# An antibody Fv against a Neptunomonas phycophila BPSL0067 family protein

The starting design was an antibody Fv that sat on a BPSL0067 family protein from Neptunomonas phycophila, using loops from both chains. All structures and outcomes here were computed, and none was tested by experiment.

Target: MSDGHFVYTKVKSLEGKPKVFGGQCAGLVQWYTKVGKADTWREGIQVRGNASEIVSGTAVATFENGVYPNRSHGNHAALYISQDSQGIWVMDQWTSKPSISKRKMLFRGKNSDGSFVDPSNNGDALSVIIHE

Starting design: VH: EVQLQESGPSLVKPSQTLSLTCSVTGDSVTNDEWSWIRKFPGNKLEYMGYIDEHGDTGYHPSLKSRISITRDTSKNQYYLQLNSVTTEDTATYYCASLSLGVWGAGTTVTVSS VL: DIVLTQSPATLSVTPGDSVSLSCRASQSIILTLHWYQQKSHESPRLLIKYAKTLISGIPSRFSGSGSGTDFTLSINSVETEDFGMYFCQQSDDTIDTFGGGTKLEIK

The two are predicted to dock like this:
Amino acid sequence: MSDGHFVYTKVKSLEGKPKVFGGQCAGLVQWYTKVGKADTWREGIQVRGNASEIVSGTAVATFENGVYPNRSHGNHAALYISQDSQGIWVMDQWTSKPSISKRKMLFRGKNSDGSFVDPSNNGDALSVIIHE
Amino acid sequence: EVQLQESGPSLVKPSQTLSLTCSVTGDSVTNDEWSWIRKFPGNKLEYMGYIDEHGDTGYHPSLKSRISITRDTSKNQYYLQLNSVTTEDTATYYCASLSLGVWGAGTTVTVSS
Amino acid sequence: DIVLTQSPATLSVTPGDSVSLSCRASQSIILTLHWYQQKSHESPRLLIKYAKTLISGIPSRFSGSGSGTDFTLSINSVETEDFGMYFCQQSDDTIDTFGGGTKLEIK
Repeated sequence: MSDGHFVYTKVKSLEGKPKVFGGQCAGLVQWYTKVGKADTWREGIQVRGNASEIVSGTAVATFENGVYPNRSHGNHAALYISQDSQGIWVMDQWTSKPSISKRKMLFRGKNSDGSFVDPSNNGDALSVIIHE
Repeated sequence: EVQLQESGPSLVKPSQTLSLTCSVTGDSVTNDEWSWIRKFPGNKLEYMGYIDEHGDTGYHPSLKSRISITRDTSKNQYYLQLNSVTTEDTATYYCASLSLGVWGAGTTVTVSS
Repeated sequence: DIVLTQSPATLSVTPGDSVSLSCRASQSIILTLHWYQQKSHESPRLLIKYAKTLISGIPSRFSGSGSGTDFTLSINSVETEDFGMYFCQQSDDTIDTFGGGTKLEIK
């Protein structure tokens, strides 16, 4: 269930702390977990609807074709906290965010072409990070 | 394989500071989260606190005013300091990696005048 | 603090019996419950992590179940080496807590 998942169990203690590892979103999960370089990340189970298999502190990200996109926007990585019927609570950071803090990524569905609406702000786009 | 071993005094007088050392072998002390746990007479376990891979700590609220957990990366050790002890601090003290499920053998500390 | 309540406090059984040990959390901890065995004069030994994941090297007669607030450790056909103390531990919050333990003893 949590086999092959990368977990930082103290995730809730991060609220309000200074950003780490360059301050980009991937840096948070790379600093606090053993996920390694983003080019080694593969898509695991989708977060939405799988709360019974995903513990707090699990590293999650947006994926395209099973891999984390190597580009400057339209992707995201975070530490999972919990979910409800409206969205997924995550602990995250990004360059312009003042500090590490939690936020709720609402479920926003897909575009007509099947891609996720605004993946970096859409809870539907989150899957667990695994390796090969 | 990771192994943990506690060392320190077996007897401490009330109002003094209890100081314990955990020696880590088989991995670097910077590669995991390390904890101190104690077992009271009567078999109750209490999680005292931790130090993580980055040197950040967290402590049980009832101990926060008198506990300190530190590490020395050059010696591959981490430490417990518990100030102002009373007889209620008499326990077996364990160092552990709860993420790995690895515990030291434990060291029994009696607080007595 | 999240309180873990283990029951029963003591189980007296004959080798070959199958048993279930209960751990109840004061609030939902989803799956972040772990089971340990501690024999006399030994350190705790991790058996099950995340409610139901058996640790490598632990005999398959041990299994875990449950989620949320109610968790069970099951031992199918108790063997003589299984007698001792069993603790549950949660890691859902910043500060972990332990249950009071169940003593498994020979009848």

Numbering runs sequentially along each chain, with binder residues labeled heavy or light. Heavy E33 and light D96 formed salt bridges with target K10, and light D92 formed one with target K12. CDR-H2 lay against an aromatic patch of target Y8, W31 and Y32, while CDR-L1 and CDR-L2 covered the target's S52–V55 loop. Each design was compared with its parent, the best design up to that point.

## The aromatic patch and CDR-L1

The first design combined heavy E53L/S99P with light T32D. Heavy E53 had only grazed target Y32 and K34, heavy S99 had no consistent contact, and light T32 had rested on target V55. With these mutations included, the binder was predicted to outbind the parent by a wide margin, and all were kept. Heavy L53 packed against target Y8, heavy P99 met target T9, and light D32 brushed target S56. Leucine plausibly suited the aromatic surface better than glutamate, but no single mutation could be credited.

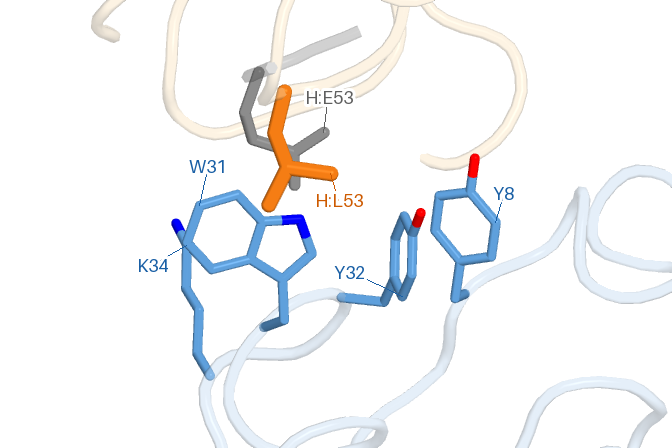
Heavy E53L is shown near target Y8, W31, Y32 and K34, with the old side chain gray, the new one orange and target residues blue. Only one of the repeated predictions is pictured each time, with dashes for its possible hydrogen bonds; a bond that most other predictions lack is treated as absent in the text.

Heavy H54L came with light L31E. The histidine had packed against target W31 and hydrogen-bonded to its backbone, and the leucine had touched target S52. The modelled complex bound far less tightly than the parent's. No reliable pose emerged, so losing the histidine's hydrogen bond was only a possible cause.

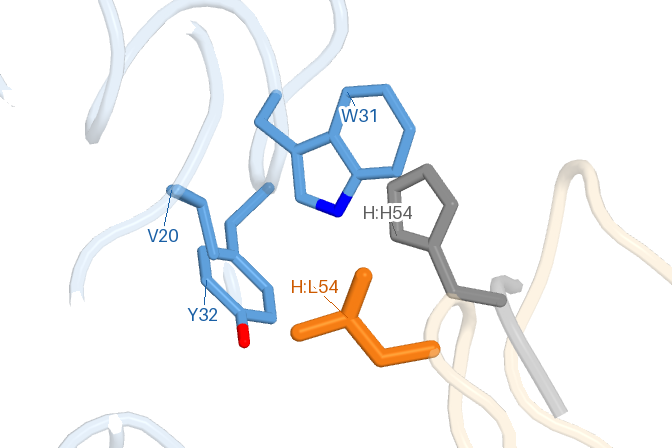
Heavy H54L is shown beside target V20, W31 and Y32.

## The light chain around target K12 and V55

Light D92N replaced the aspartate that paired with target K12. The binder bearing it was predicted to stick better than the parent, and it was carried forward. Light N92 hydrogen-bonded to that lysine through both backbone and side chain, suggesting that a neutral amide served this site better than a charge.

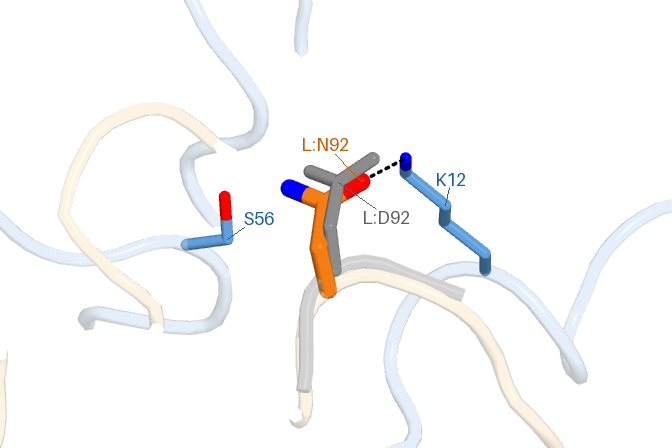
Light D92N is shown with target K12 and S56.

Light I30L/Y50E/T94Y followed. Light I30 had skimmed target S56, I81 and S82, light Y50 had rested on target V55, and light T94 had hydrogen-bonded to target K10 and S13. Predicted association was on par with the parent, which was retained. Light L30 reached target S82, light E50 hydrogen-bonded to target S2, and light Y94 lay along target K10, K12 and S13. The new contacts brought no evident net benefit, though gains and losses may have cancelled.

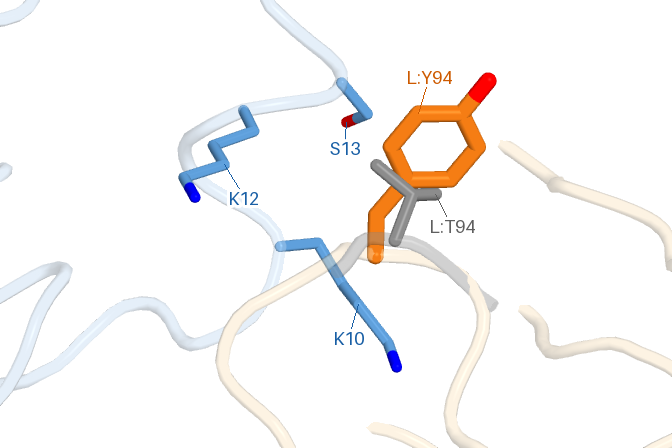
Light T94Y is shown with target K10, K12 and S13.

## The heavy chain around target Y8 and K10

Heavy Y50W/L53Y enlarged residues that had packed against target K10 and Y8, respectively. With this pair, the binder was expected to underperform the parent. Heavy W50 added contact with target S13, while heavy Y53 left target Y8 for Y32, hydrogen-bonding to the backbone there. Heavy H54 lost its packing against target Y32, and light T94 lost its backbone bond to target K10. The larger rings may have crowded their neighbors.

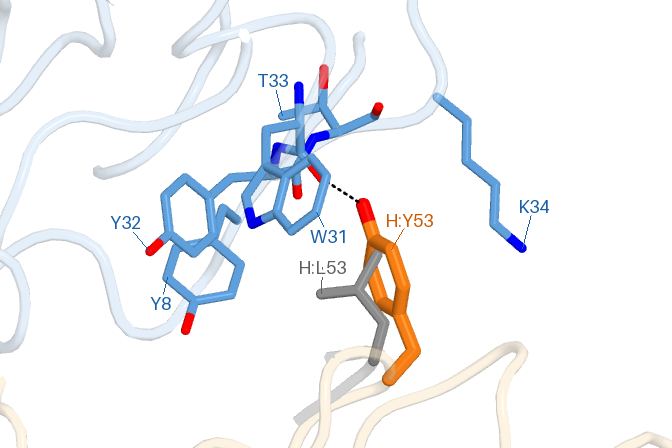
Heavy L53Y is shown among target Y8, W31, Y32, T33 and K34.

Heavy D52I/H54Q and light D32N changed residues that had hydrogen-bonded to target Y8, W31 and S56, respectively. The computed complex bound much less tightly than the parent's. The binder could not be placed with confidence, leaving no contacts to show which mutation mattered.

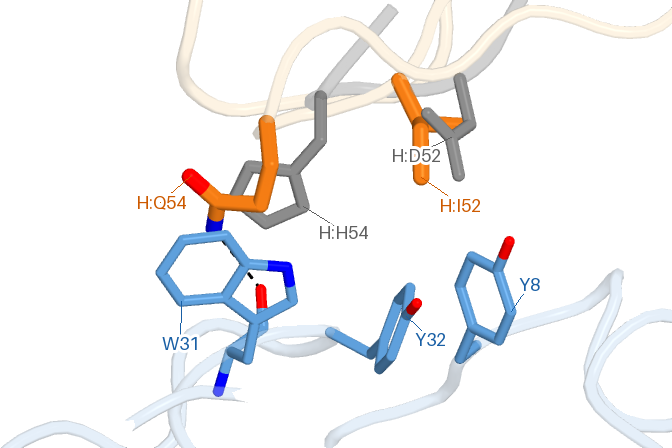
Heavy D52I/H54Q is shown against target Y8, W31 and Y32.

Heavy E33Q/D56Y was joined by light L31W. Heavy E33 had bonded to target T9 and K10, heavy D56 had grazed target K17 and Y32, and light L31 had touched target S52. This binder was predicted to stick far worse than the parent. Its pose was uncertain, so the lost charge beside target K10 and the added bulk both remained possible explanations.

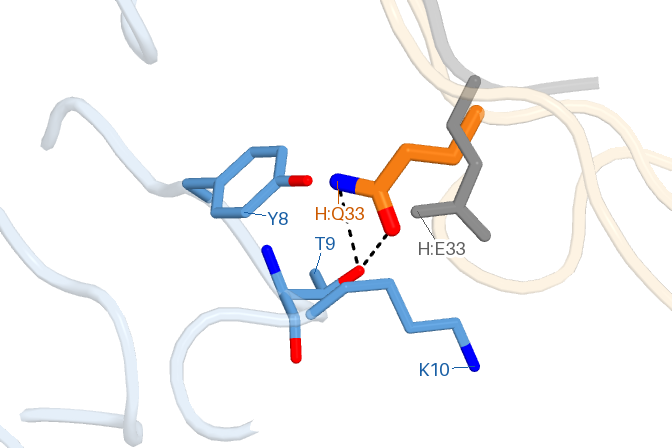
Heavy E33Q is shown with target Y8, T9 and K10.

## The target's N-terminus

Light L31M/Y50E altered side chains resting on target S52 and V55, respectively. For this binder, modelled association was favored over the parent, and both mutations were kept. Both new residues held those contacts and reached target M1, and light E50 also hydrogen-bonded to the side chain and backbone of target S2. Engaging the N-terminus probably helped, although light Y50E had also appeared in a design that merely matched its parent, and neither mutation was tested alone.

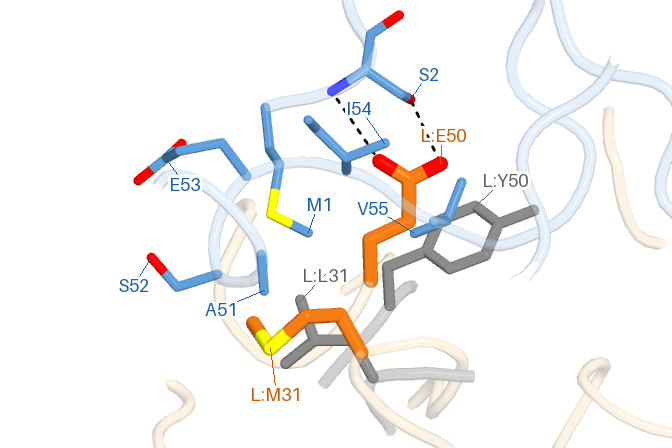
Light L31M/Y50E is shown with target M1, S2, S52 and V55.

Light T53I changed a residue in faint contact with target M1. With it included, the binder was expected to track the parent closely, and it was not adopted. Light I53 packed against target S2, but light E50 lost its bond to that residue's backbone, perhaps an even trade.

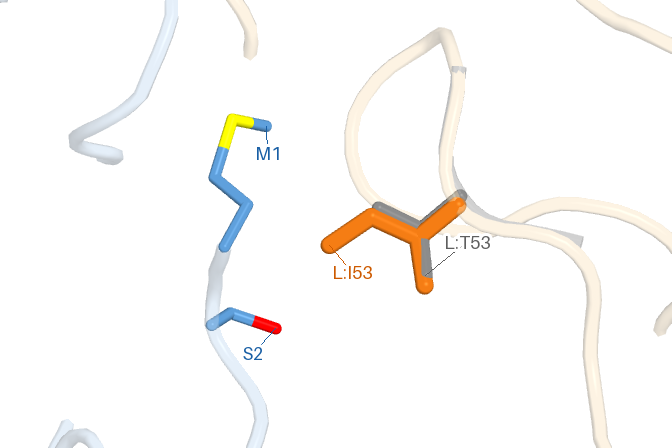
Light T53I is shown beside target M1 and S2.

## The aromatic patch and neighboring lysines

Heavy L53F replaced the leucine lying against target Y8. The predicted complex bound less tightly than the parent's. Like tyrosine before it, phenylalanine settled on target Y32 instead, and heavy H54 lost its contact there. This single mutation suggested that a ring at heavy 53 competed with the histidine.

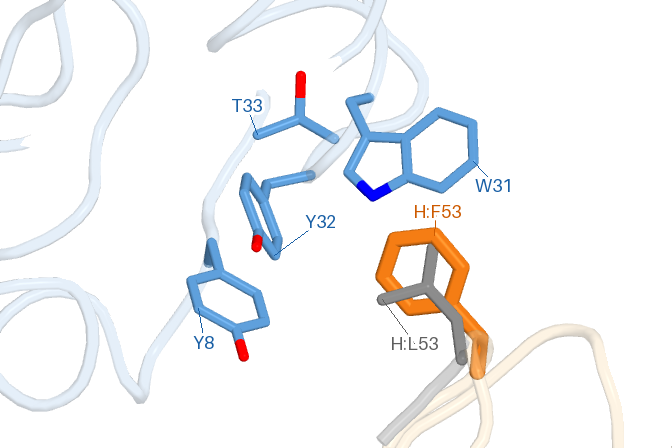
Heavy L53F is shown with target Y8, W31, Y32 and T33.

Heavy E33Q was next paired with light N92L. The glutamate had formed a salt bridge with target K10, and the asparagine a hydrogen bond with target K12. The modelled binder stuck far worse than the parent. Heavy Q33 hydrogen-bonded to target V7 and T9 but no longer held K10, and light L92 scarcely reached target K12. Heavy D32 also lost its salt bridge to target K34. A weaker hold on these lysines was the likely cost.

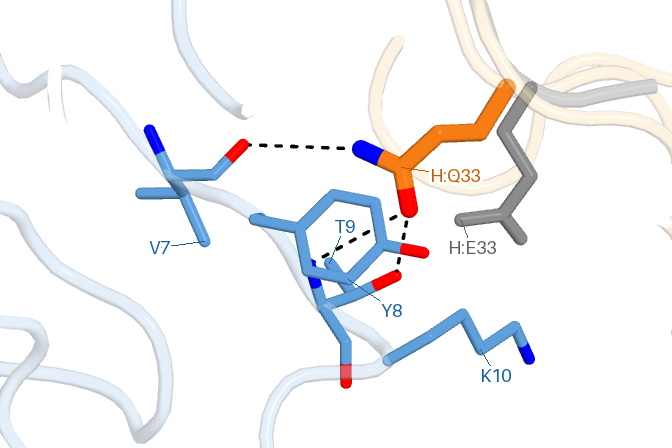
Heavy E33Q is shown alongside target V7, Y8, T9 and K10.

## CDR-L2 and the target K10 site

Light E50V/K52T changed the glutamate bonded to target S2 and a lysine that had engaged target E53 and the S52 backbone. Predicted association was strongly disfavored relative to the parent. The pose shifted, with light V50 against target S52 and V55 and light T52 only brushing target S52. Nonpolar packing apparently could not replace the lost hydrogen bonds and salt bridge.

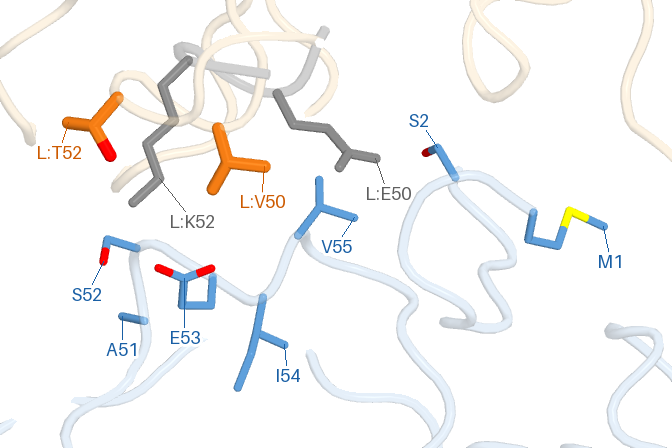
Light E50V/K52T is shown with target M1, S2, S52, E53 and V55.

Heavy E33Y and light E50A/D96Q replaced the acidic partners of target K10 and the glutamate at target S2. With these mutations, the binder was expected to underperform the parent. It took a different pose, with heavy Y33 on target W31, light A50 on target P98 and light Q96 making no lasting contact. The original placement probably depended on some of these acids.

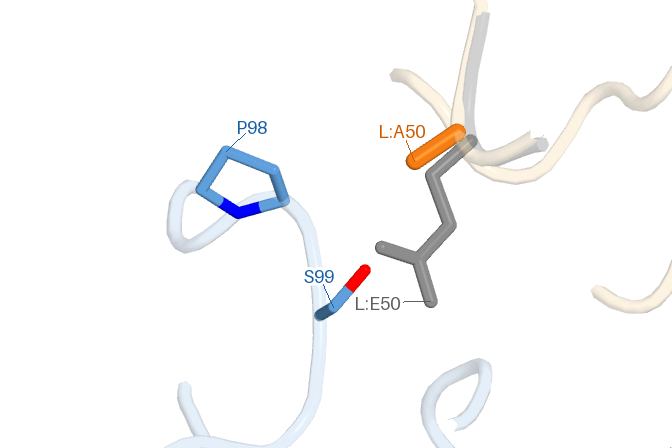
Light E50A is shown near target P98 and S99, with the old binder overlaid on the new pose.

Light N92S/T94F changed the asparagine bonded to target K12 and the threonine contacting target K10 and S13. The computed complex bound far less tightly than the parent's. Yet light S92 still hydrogen-bonded to target K12, and light F94 kept the backbone bond to target K10, so local contacts did not explain the drop. More distant losses may have contributed, including the salt bridge from light K49 to target D3 and the bond from light E50 to the target S2 backbone.

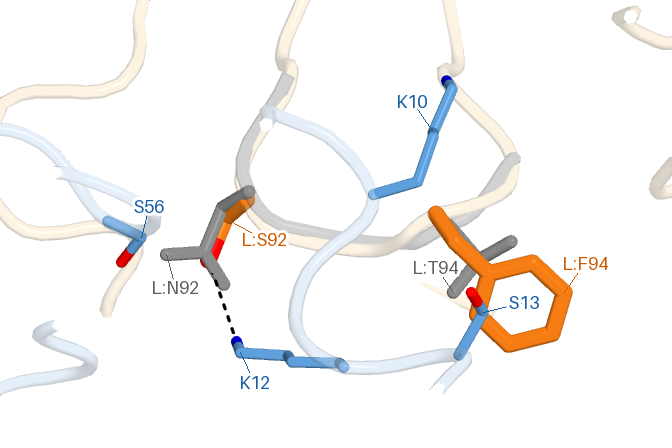
Light N92S/T94F is shown with target K10, K12, S13 and S56.

## The whole interface

The best design carried heavy E53L/S99P and light L31M/T32D/Y50E/D92N. It was predicted to bind far better than the starting design, with a confidently modelled interface.

Final design: VH: EVQLQESGPSLVKPSQTLSLTCSVTGDSVTNDEWSWIRKFPGNKLEYMGYIDLHGDTGYHPSLKSRISITRDTSKNQYYLQLNSVTTEDTATYYCASLPLGVWGAGTTVTVSS VL: DIVLTQSPATLSVTPGDSVSLSCRASQSIIMDLHWYQQKSHESPRLLIKEAKTLISGIPSRFSGSGSGTDFTLSINSVETEDFGMYFCQQSNDTIDTFGGGTKLEIK

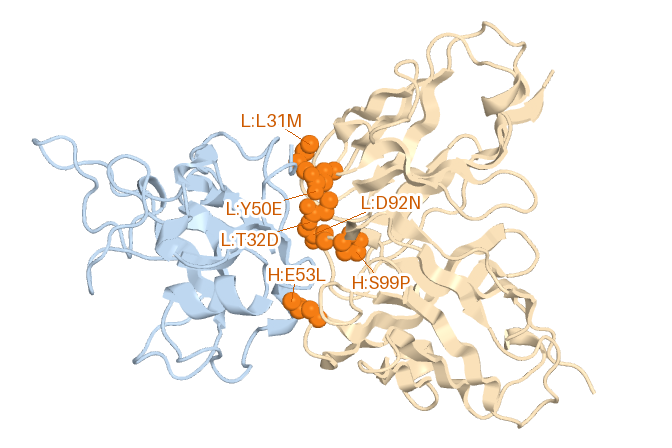
The final complex is shown with the target pale blue, the binder pale orange and the mutated side chains as orange spheres.

The predictions favored acids at heavy 33 and light 96 around target K10, with asparagine at light 92 beside target K12. At the aromatic patch, they favored heavy D52 and an aliphatic heavy L53 on target Y8, leaving heavy H54 room against target W31 and Y32. Along the target's N-terminus and S52–S56 loop, the preferred set was a flexible, nonpolar light M31, hydrogen-bonding acids at light 32 and 50, and lysines at light 49 and 52 facing target D3 and E53.

They argued against aromatic rings at heavy 53 and against stripping charges or hydrogen bonds from heavy 33, 52 and 54 or light 50 and 52. Only the preferences at heavy 53 and light 92 had support from single mutations; the rest were inferred from combined changes and modelled contacts.